# Side-chain edits in a minibinder against a bacterial thioredoxin

The target is the thiol reductase thioredoxin of Ligilactobacillus salivarius.

Target sequence: MYNYFRNYQYKKRIKKCEKLKEISIHQFKDLLNNEKKEFVLLGRPNCIYCRKYLPKIISSLEKNNISAYYLNVEEIPVEEGKEMFDKIKIEWLPSLIWIRSKNKVEILNTYSSSSAISLWLKGTLQLK

Starting binder sequence: NVDYENEDDIQALVEEVARRHVEAGGKILDLPAVQDIAAELVPEEYVEVAPEVTRRALRLLESQ

All structures and effects on binding are computed rather than measured, and are best read as plausible estimates.

## 1. Leu31Tyr and Val42Tyr

Together, Leu31Tyr and Val42Tyr are computed to be strongly unfavorable. In the parent sequence, Leu31 of helix 2 rests against the target's Phe85, Ile90 and Glu91, while loop residue Val42 only grazes target Tyr49. The variant cannot be placed reliably on the target. Tyrosine may be too large or polar for the leucine's site, but the two edits cannot be separated.

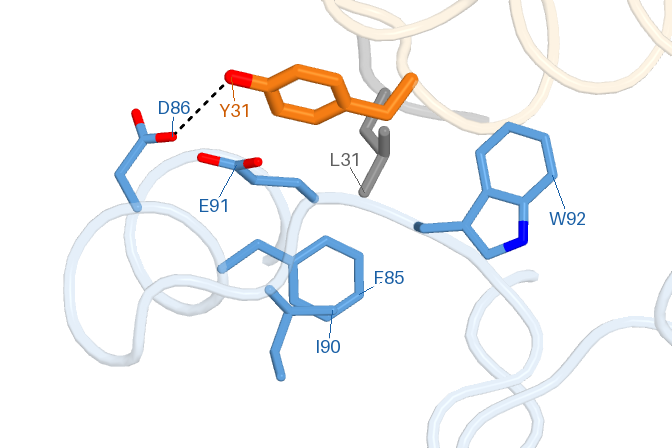
Leu31Tyr, with the old side chain in gray, the new one in orange and target residues, including Phe85, Ile90 and Glu91, in blue. In every panel, a dashed line is a polar contact in that particular model; the discussion ignores those that don't recur across predictions.

## 2. Glu48Tyr

Glu48Tyr leaves the prediction essentially unchanged and is not kept. The glutamate, in helix 3, lies against target Tyr111, whereas the tyrosine finds no lasting partner. The glutamate's contact therefore seems to contribute little.

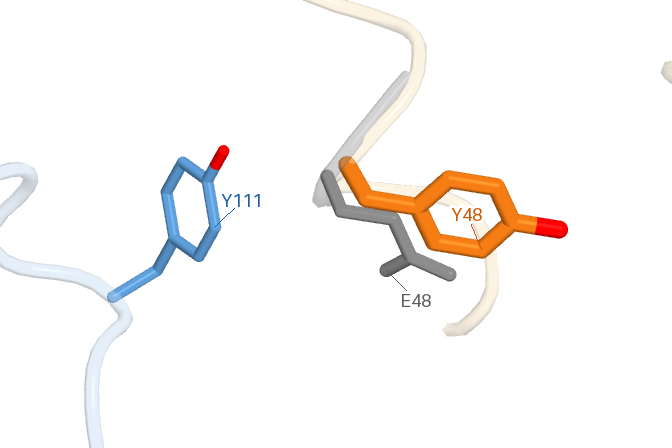
Glu48Tyr beside target Tyr111.

## 3. Asp36Glu

Asp36Glu comes out behind in the prediction. Asp36, in helix 2, forms a salt bridge with target Arg44. Glutamate, longer by a methylene group, instead touches target Cys47 and hydrogen-bonds to the backbone of target Ile48. Binder residues Pro32 and Glu62 gain interactions, but Leu31, Thr54 and Arg59 lose theirs with the target's Ile90, Trp92 and Glu91, respectively. Preserving the charge is apparently insufficient when its reach changes.

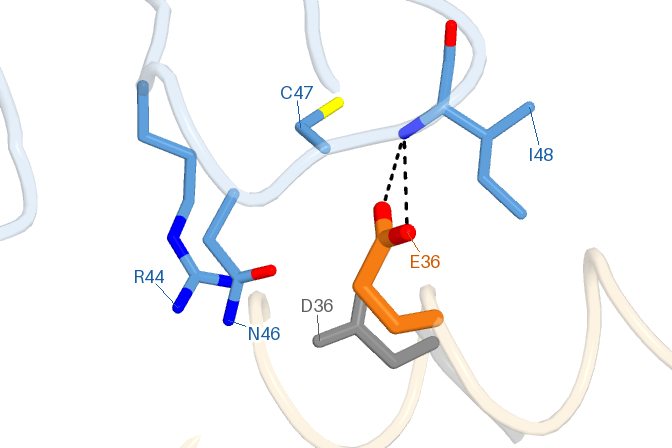
Asp36Glu with target Arg44, Asn46, Cys47 and Ile48.

## 4. Leu31Trp and Val42Thr

With Leu31Trp and Val42Thr, the design falls far behind in the prediction, and no dependable binding arrangement emerges. Threonine is close in size to the peripheral valine, whereas tryptophan brings a broad indole to the leucine's place beside target Phe85 and Ile90. Crowding there is a plausible cause, although an effect on the binder's loop remains possible.

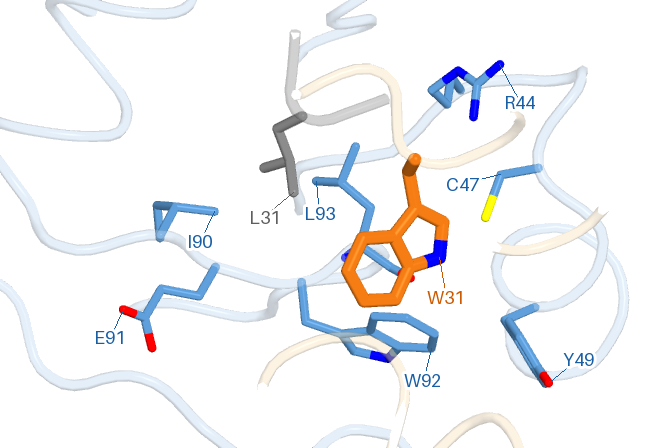
Leu31Trp, laid onto the parent's pose, near target Ile90, Glu91, Trp92 and Leu93.

## 5. Pro43Glu and Thr54Val

The pairing of Pro43Glu with Thr54Val is computed to be highly unfavorable. Binder Pro43 sits in a loop without a persistent target contact, and Thr54 of helix 3 leans on target Trp92. The variant's placement is too uncertain for contacts to explain the result. Removing proline could loosen the loop, and valine lacks the threonine's hydroxyl, so either edit could be responsible.

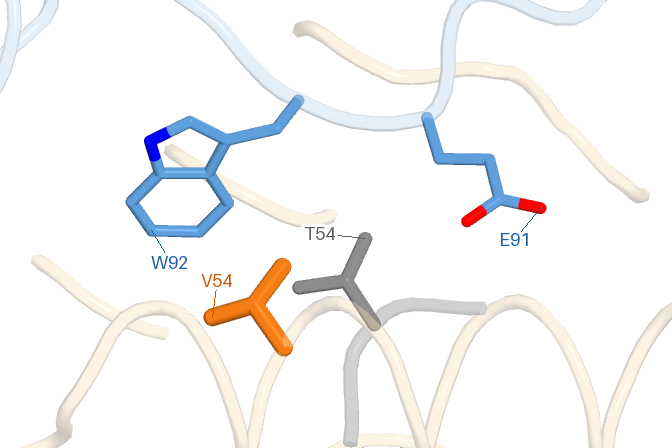
Thr54Val next to target Glu91 and Trp92.

## 6. Lys27Arg and Asp36Met

This step combines Lys27Arg and Asp36Met, which come out far behind in the prediction, so the starting design remains the parent sequence. Loop residue Lys27 merely brushes target Val78 and Glu79, and arginine retains its charge. Methionine, however, cannot replace the salt bridge from Asp36 to target Arg44. That loss is the likelier cause, though there is no trustworthy model of the complex to confirm it.

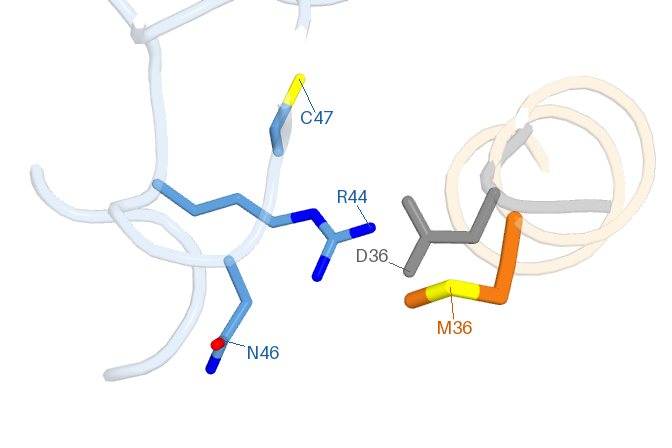
Asp36Met with target Arg44, Asn46 and Cys47.

## 7. Asp3Asn and Glu62Lys

Asp3Asn and Glu62Lys are computed to be favorable, and both enter the parent sequence. Binder position 3 has no regular target partner before or after. In helix 3, Glu62 likewise has none, but Lys62 forms a salt bridge with target Asp86. Binder Leu58 also meets target Glu91, while Val47 leaves target Tyr49. Reversing a charge near an acidic surface plausibly explains the gain, though Asp3Asn may contribute.

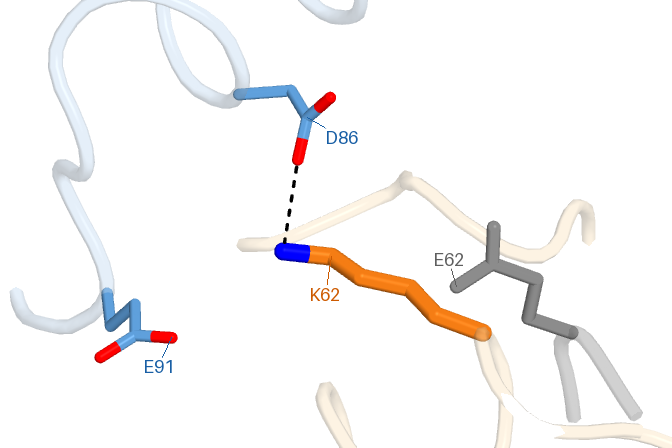
Glu62Lys with target Asp86 and Glu91.

## 8. Leu29Trp

The prediction puts Leu29Trp behind the new parent sequence. The loop leucine lies against target Lys82 and Asp86. Tryptophan spreads across the target's Val73, Gly81, Lys82 and Phe85 and hydrogen-bonds to the Gly81 backbone. Elsewhere, binder Val47 regains target Tyr49 and Glu48 loses target Tyr111. The broader contact does not pay off, perhaps because accommodating the indole strains the loop or shifts the binder.

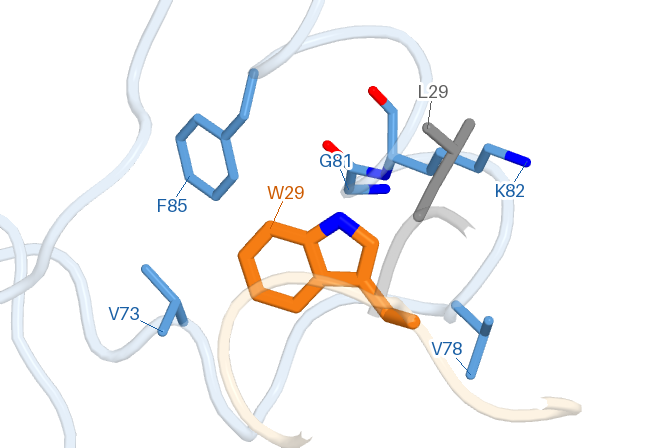
Leu29Trp, with the old binder laid onto the new pose, among target Val73, Gly81, Lys82 and Phe85.

## 9. Leu31His and Gln35Lys

Introducing Leu31His with Gln35Lys is computed to be very unfavorable, and the binder's position becomes uncertain. In the parent sequence, Leu31 covers the target loop from Ile90 to Leu93. Gln35, a helical turn away, touches target Trp92 and Leu93 and hydrogen-bonds to the latter's backbone. Histidine adds polarity to a largely nonpolar site, and lysine cannot both donate and accept hydrogen bonds as an amide does. Either could disrupt this patch.

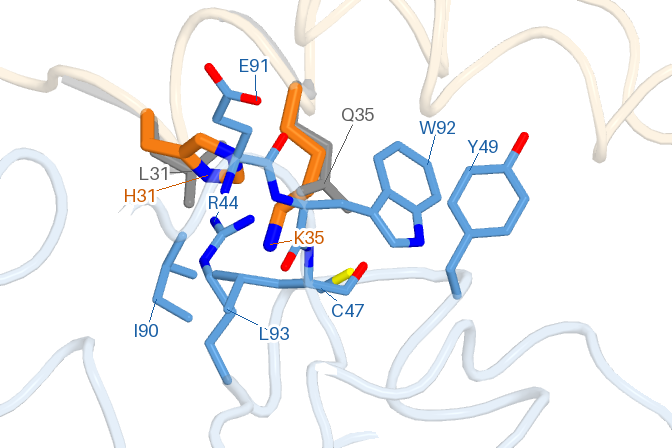
Leu31His and Gln35Lys, superimposed on the parent's pose, near target Ile90, Glu91, Trp92 and Leu93.

## 10. Leu31Phe and Lys62Arg

The variant carrying Leu31Phe and Lys62Arg comes out behind in the prediction. Phenylalanine keeps the leucine's contacts along target Ile90 to Leu93 and also reaches Phe85. Arg62 pairs with target Glu91 instead of Asp86, while binder Arg55 loses its contact with Glu91 and Val47 recovers target Tyr49. The cost may lie in the ring's bulk or in competition among the binder's arginines for the same carboxylate.

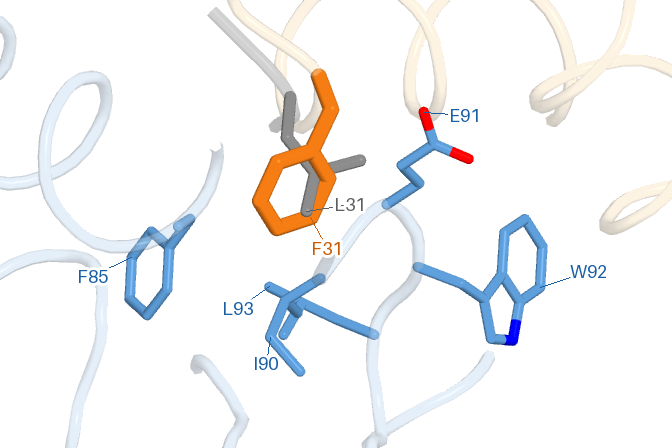
Leu31Phe with target Phe85 and the segment from Ile90 to Leu93.

## 11. Arg55Tyr and Leu58Ala

For Arg55Tyr with Leu58Ala, the computed effect is strongly unfavorable, with no well-defined complex. Both original residues press on target Glu91 from helix 3. Tyrosine removes a positive charge beside that acid, and alanine removes most of the leucine's nonpolar surface. Coverage of Glu91 probably matters, although the share of each edit is unknown.

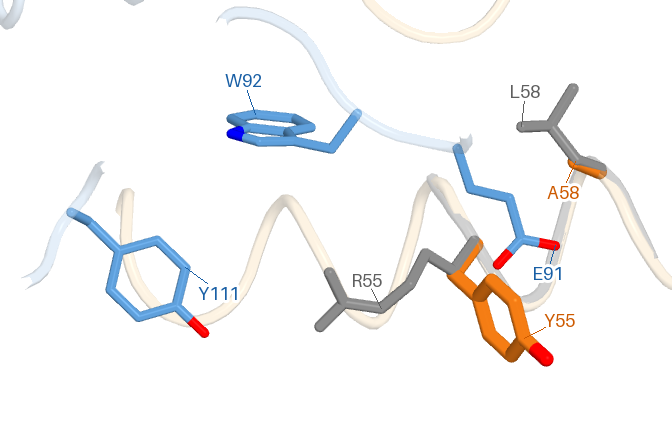
Arg55Tyr and Leu58Ala, laid onto the parent's pose, with target Glu91, Trp92 and Tyr111.

## 12. Pro51Gln

Pro51Gln comes out ahead in the prediction and is carried forward. The proline, in helix 3, sits against target Trp92 and Tyr111. Glutamine preserves those contacts and adds hydrogen bonds to target Asn109 and Tyr111, while binder Gln35 and Val47 settle against target Tyr49. This edit is made alone, so the gain belongs to it. The new hydrogen bonds are a likely reason, and restoring the backbone NH that proline lacks may also steady the helix.

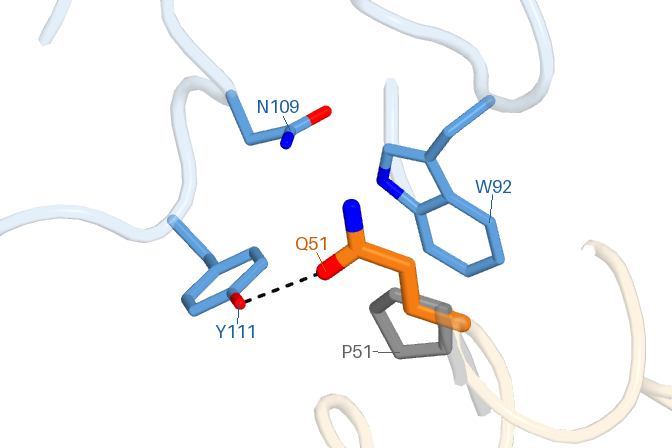
Pro51Gln with target Trp92, Asn109 and Tyr111.

## 13. Pro32Leu and Glu44Ser

Pro32Leu and Glu44Ser are computed to be roughly neutral and are not retained. In helix 2, Leu32 keeps the proline's contact with target Arg44, adds a backbone hydrogen bond to it and reaches target Val73. Binder Leu29 also gains contacts. In the binder's loop, Ser44 gives up the glutamate's contact with target Ile48 and replaces its salt bridge to target Lys52 with a backbone hydrogen bond. Gains and losses may cancel, or both may be small.

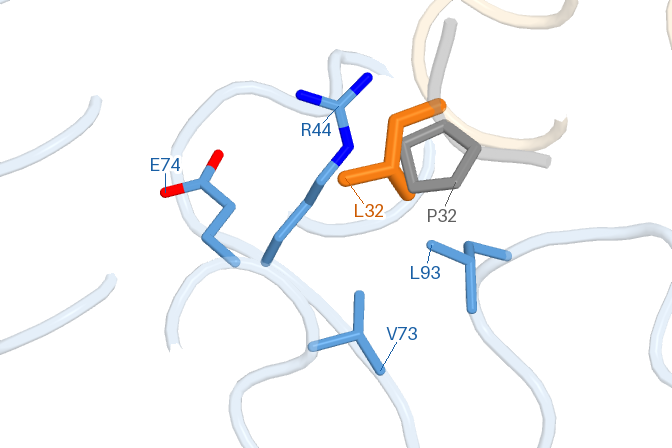
Pro32Leu near target Arg44, Val73, Glu74 and Leu93.

## 14. Ala39Lys and Glu44Gln

Ala39Lys and Glu44Gln put the design far behind in the prediction, leaving no credible docked structure. The small Ala39 of helix 2 fits against target Tyr49, where lysine may lack room. Glutamine removes the charge that pairs with target Lys52. Since the previous step loses that salt bridge without a net penalty, suspicion leans toward Ala39Lys, or toward the combined shift to positive charge near a target lysine.

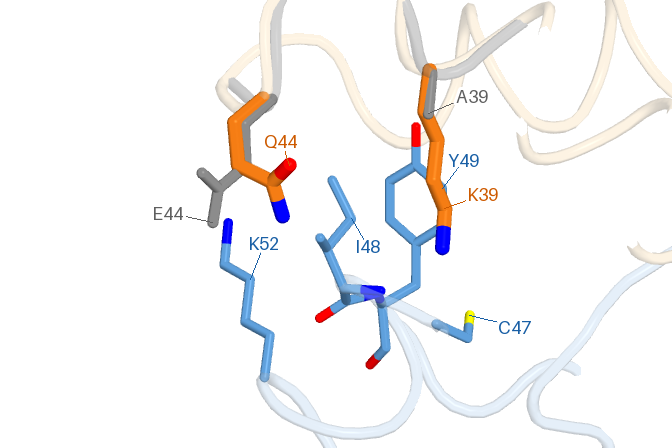
Ala39Lys and Glu44Gln, superimposed on the parent's pose, with target Ile48, Tyr49 and Lys52.

## 15. Pro32Ala and Lys62Leu

Combining Pro32Ala with Lys62Leu is computed to be unfavorable. Alanine still touches target Arg44, as proline does, but Leu62 only skims target Asp86 and cannot form the lysine's salt bridge. Binder Leu31 also loses contact with target Phe85. The result fits a useful role for Lys62, as in steps 7 and 10, though it is never edited alone.

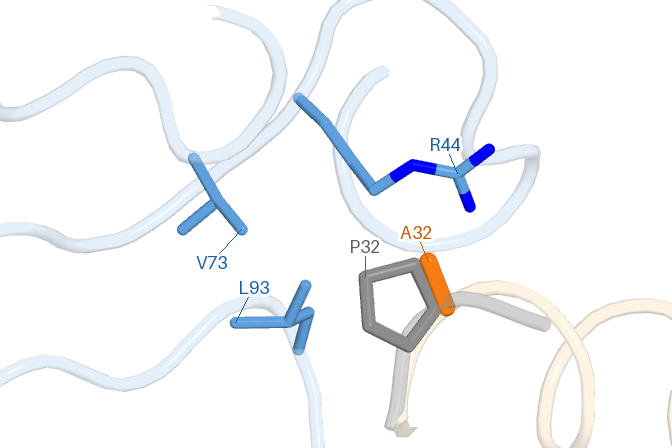
Pro32Ala with target Arg44, Val73 and Leu93.

## 16. Leu29Val and Glu48Lys

Leu29Val and Glu48Lys come out ahead in the prediction and join the parent sequence. Where Leu29 lies against target Lys82 and Asp86, the shorter valine hardly reaches Lys82, and binder Ile28 now engages that lysine. Lys48 maintains the glutamate's contact with target Tyr111, while binder Gln35 loses target Tyr49. These contacts offer no clear explanation, although a smaller side chain may let the loop sit more comfortably.

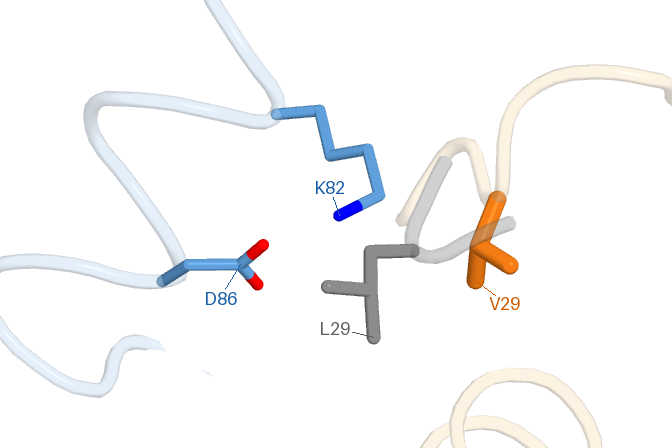
Leu29Val beside target Lys82 and Asp86.

## 17. Leu31Tyr and Leu58Glu

Leu31Tyr, this time with Leu58Glu, is computed to be highly unfavorable, and the variant has no reliable placement. Leu31 is by now nestled against target Phe85 and the stretch from Ile90 to Leu93, where a phenol may fit poorly. Glu58 puts a negative charge where leucine touches target Glu91, inviting repulsion. Both effects could contribute.

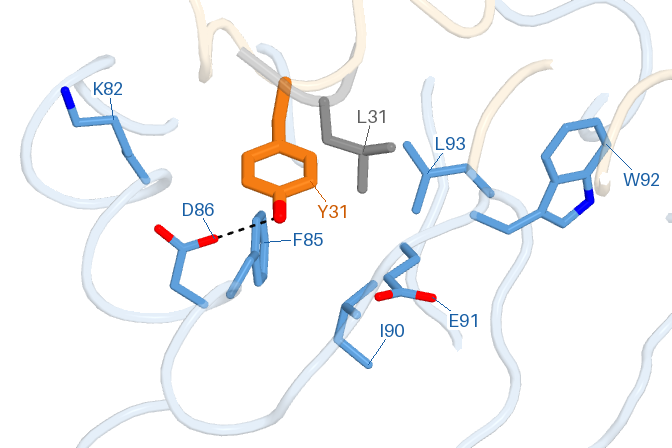
Leu31Tyr among target Phe85, Asp86 and Ile90 to Leu93.

## 18. Lys48Val

Lys48Val comes out about level in the prediction, so the parent sequence stands. Valine contacts target Tyr111 as lysine does, and binder Gln35 regains target Tyr49. A positive charge at binder position 48 thus appears dispensable, which indirectly suggests that Leu29Val is the more useful edit in step 16.

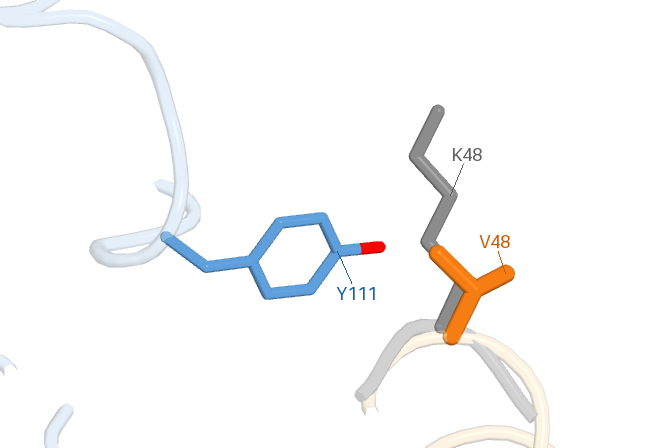
Lys48Val beside target Tyr111.

## The final design and what the target favors

The best design is that of step 16, which carries Asp3Asn, Leu29Val, Glu48Lys, Pro51Gln and Glu62Lys. It comes out far ahead of the start in the prediction, and its interface is modelled with confidence.

Final binder sequence: NVNYENEDDIQALVEEVARRHVEAGGKIVDLPAVQDIAAELVPEEYVKVAQEVTRRALRLLKSQ

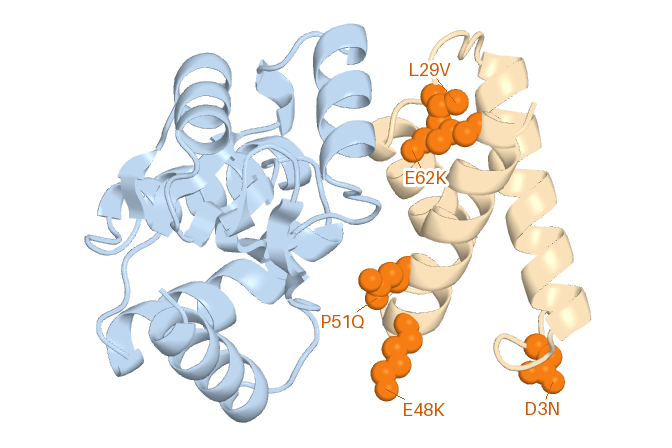
The final complex, with the target in pale blue, the binder in pale orange and side chains that differ from the start as orange spheres.

The predictions favor a binder whose helices 2 and 3 close around the target loop from Ile90 to Leu93. In helix 2, Leu31 provides a medium-sized aliphatic group against that loop and target Phe85, Gln35 offers an amide to the backbone of target Leu93, and the short acid Asp36 pairs with target Arg44. The small Ala39 lies against target Tyr49, as does Val47 of helix 3.

Further along helix 3, Ala50, Gln51 and Thr54 cover target Trp92, and the hydrogen-bonding glutamine, which also engages target Tyr111, is the one predicted gain traced to a single edit. The target's acidic patch appears to prefer positive partners: binder Arg55 and Arg59, supported by Leu58, meet Glu91, and binder Lys62 meets Asp86. Binder position 48 tolerates varied chemistry, and a compact residue seems to suit position 29.

The predictions argue against lengthening binder Asp36 or placing tryptophan at position 29. With less certainty, because the edits come in pairs, they also disfavor aromatic rings at position 31, lysine at 35 or 39, and loss of the side chains that cover target Glu91. Overall, they favor matching size, charge and hydrogen bonding over simply enlarging the contact surface.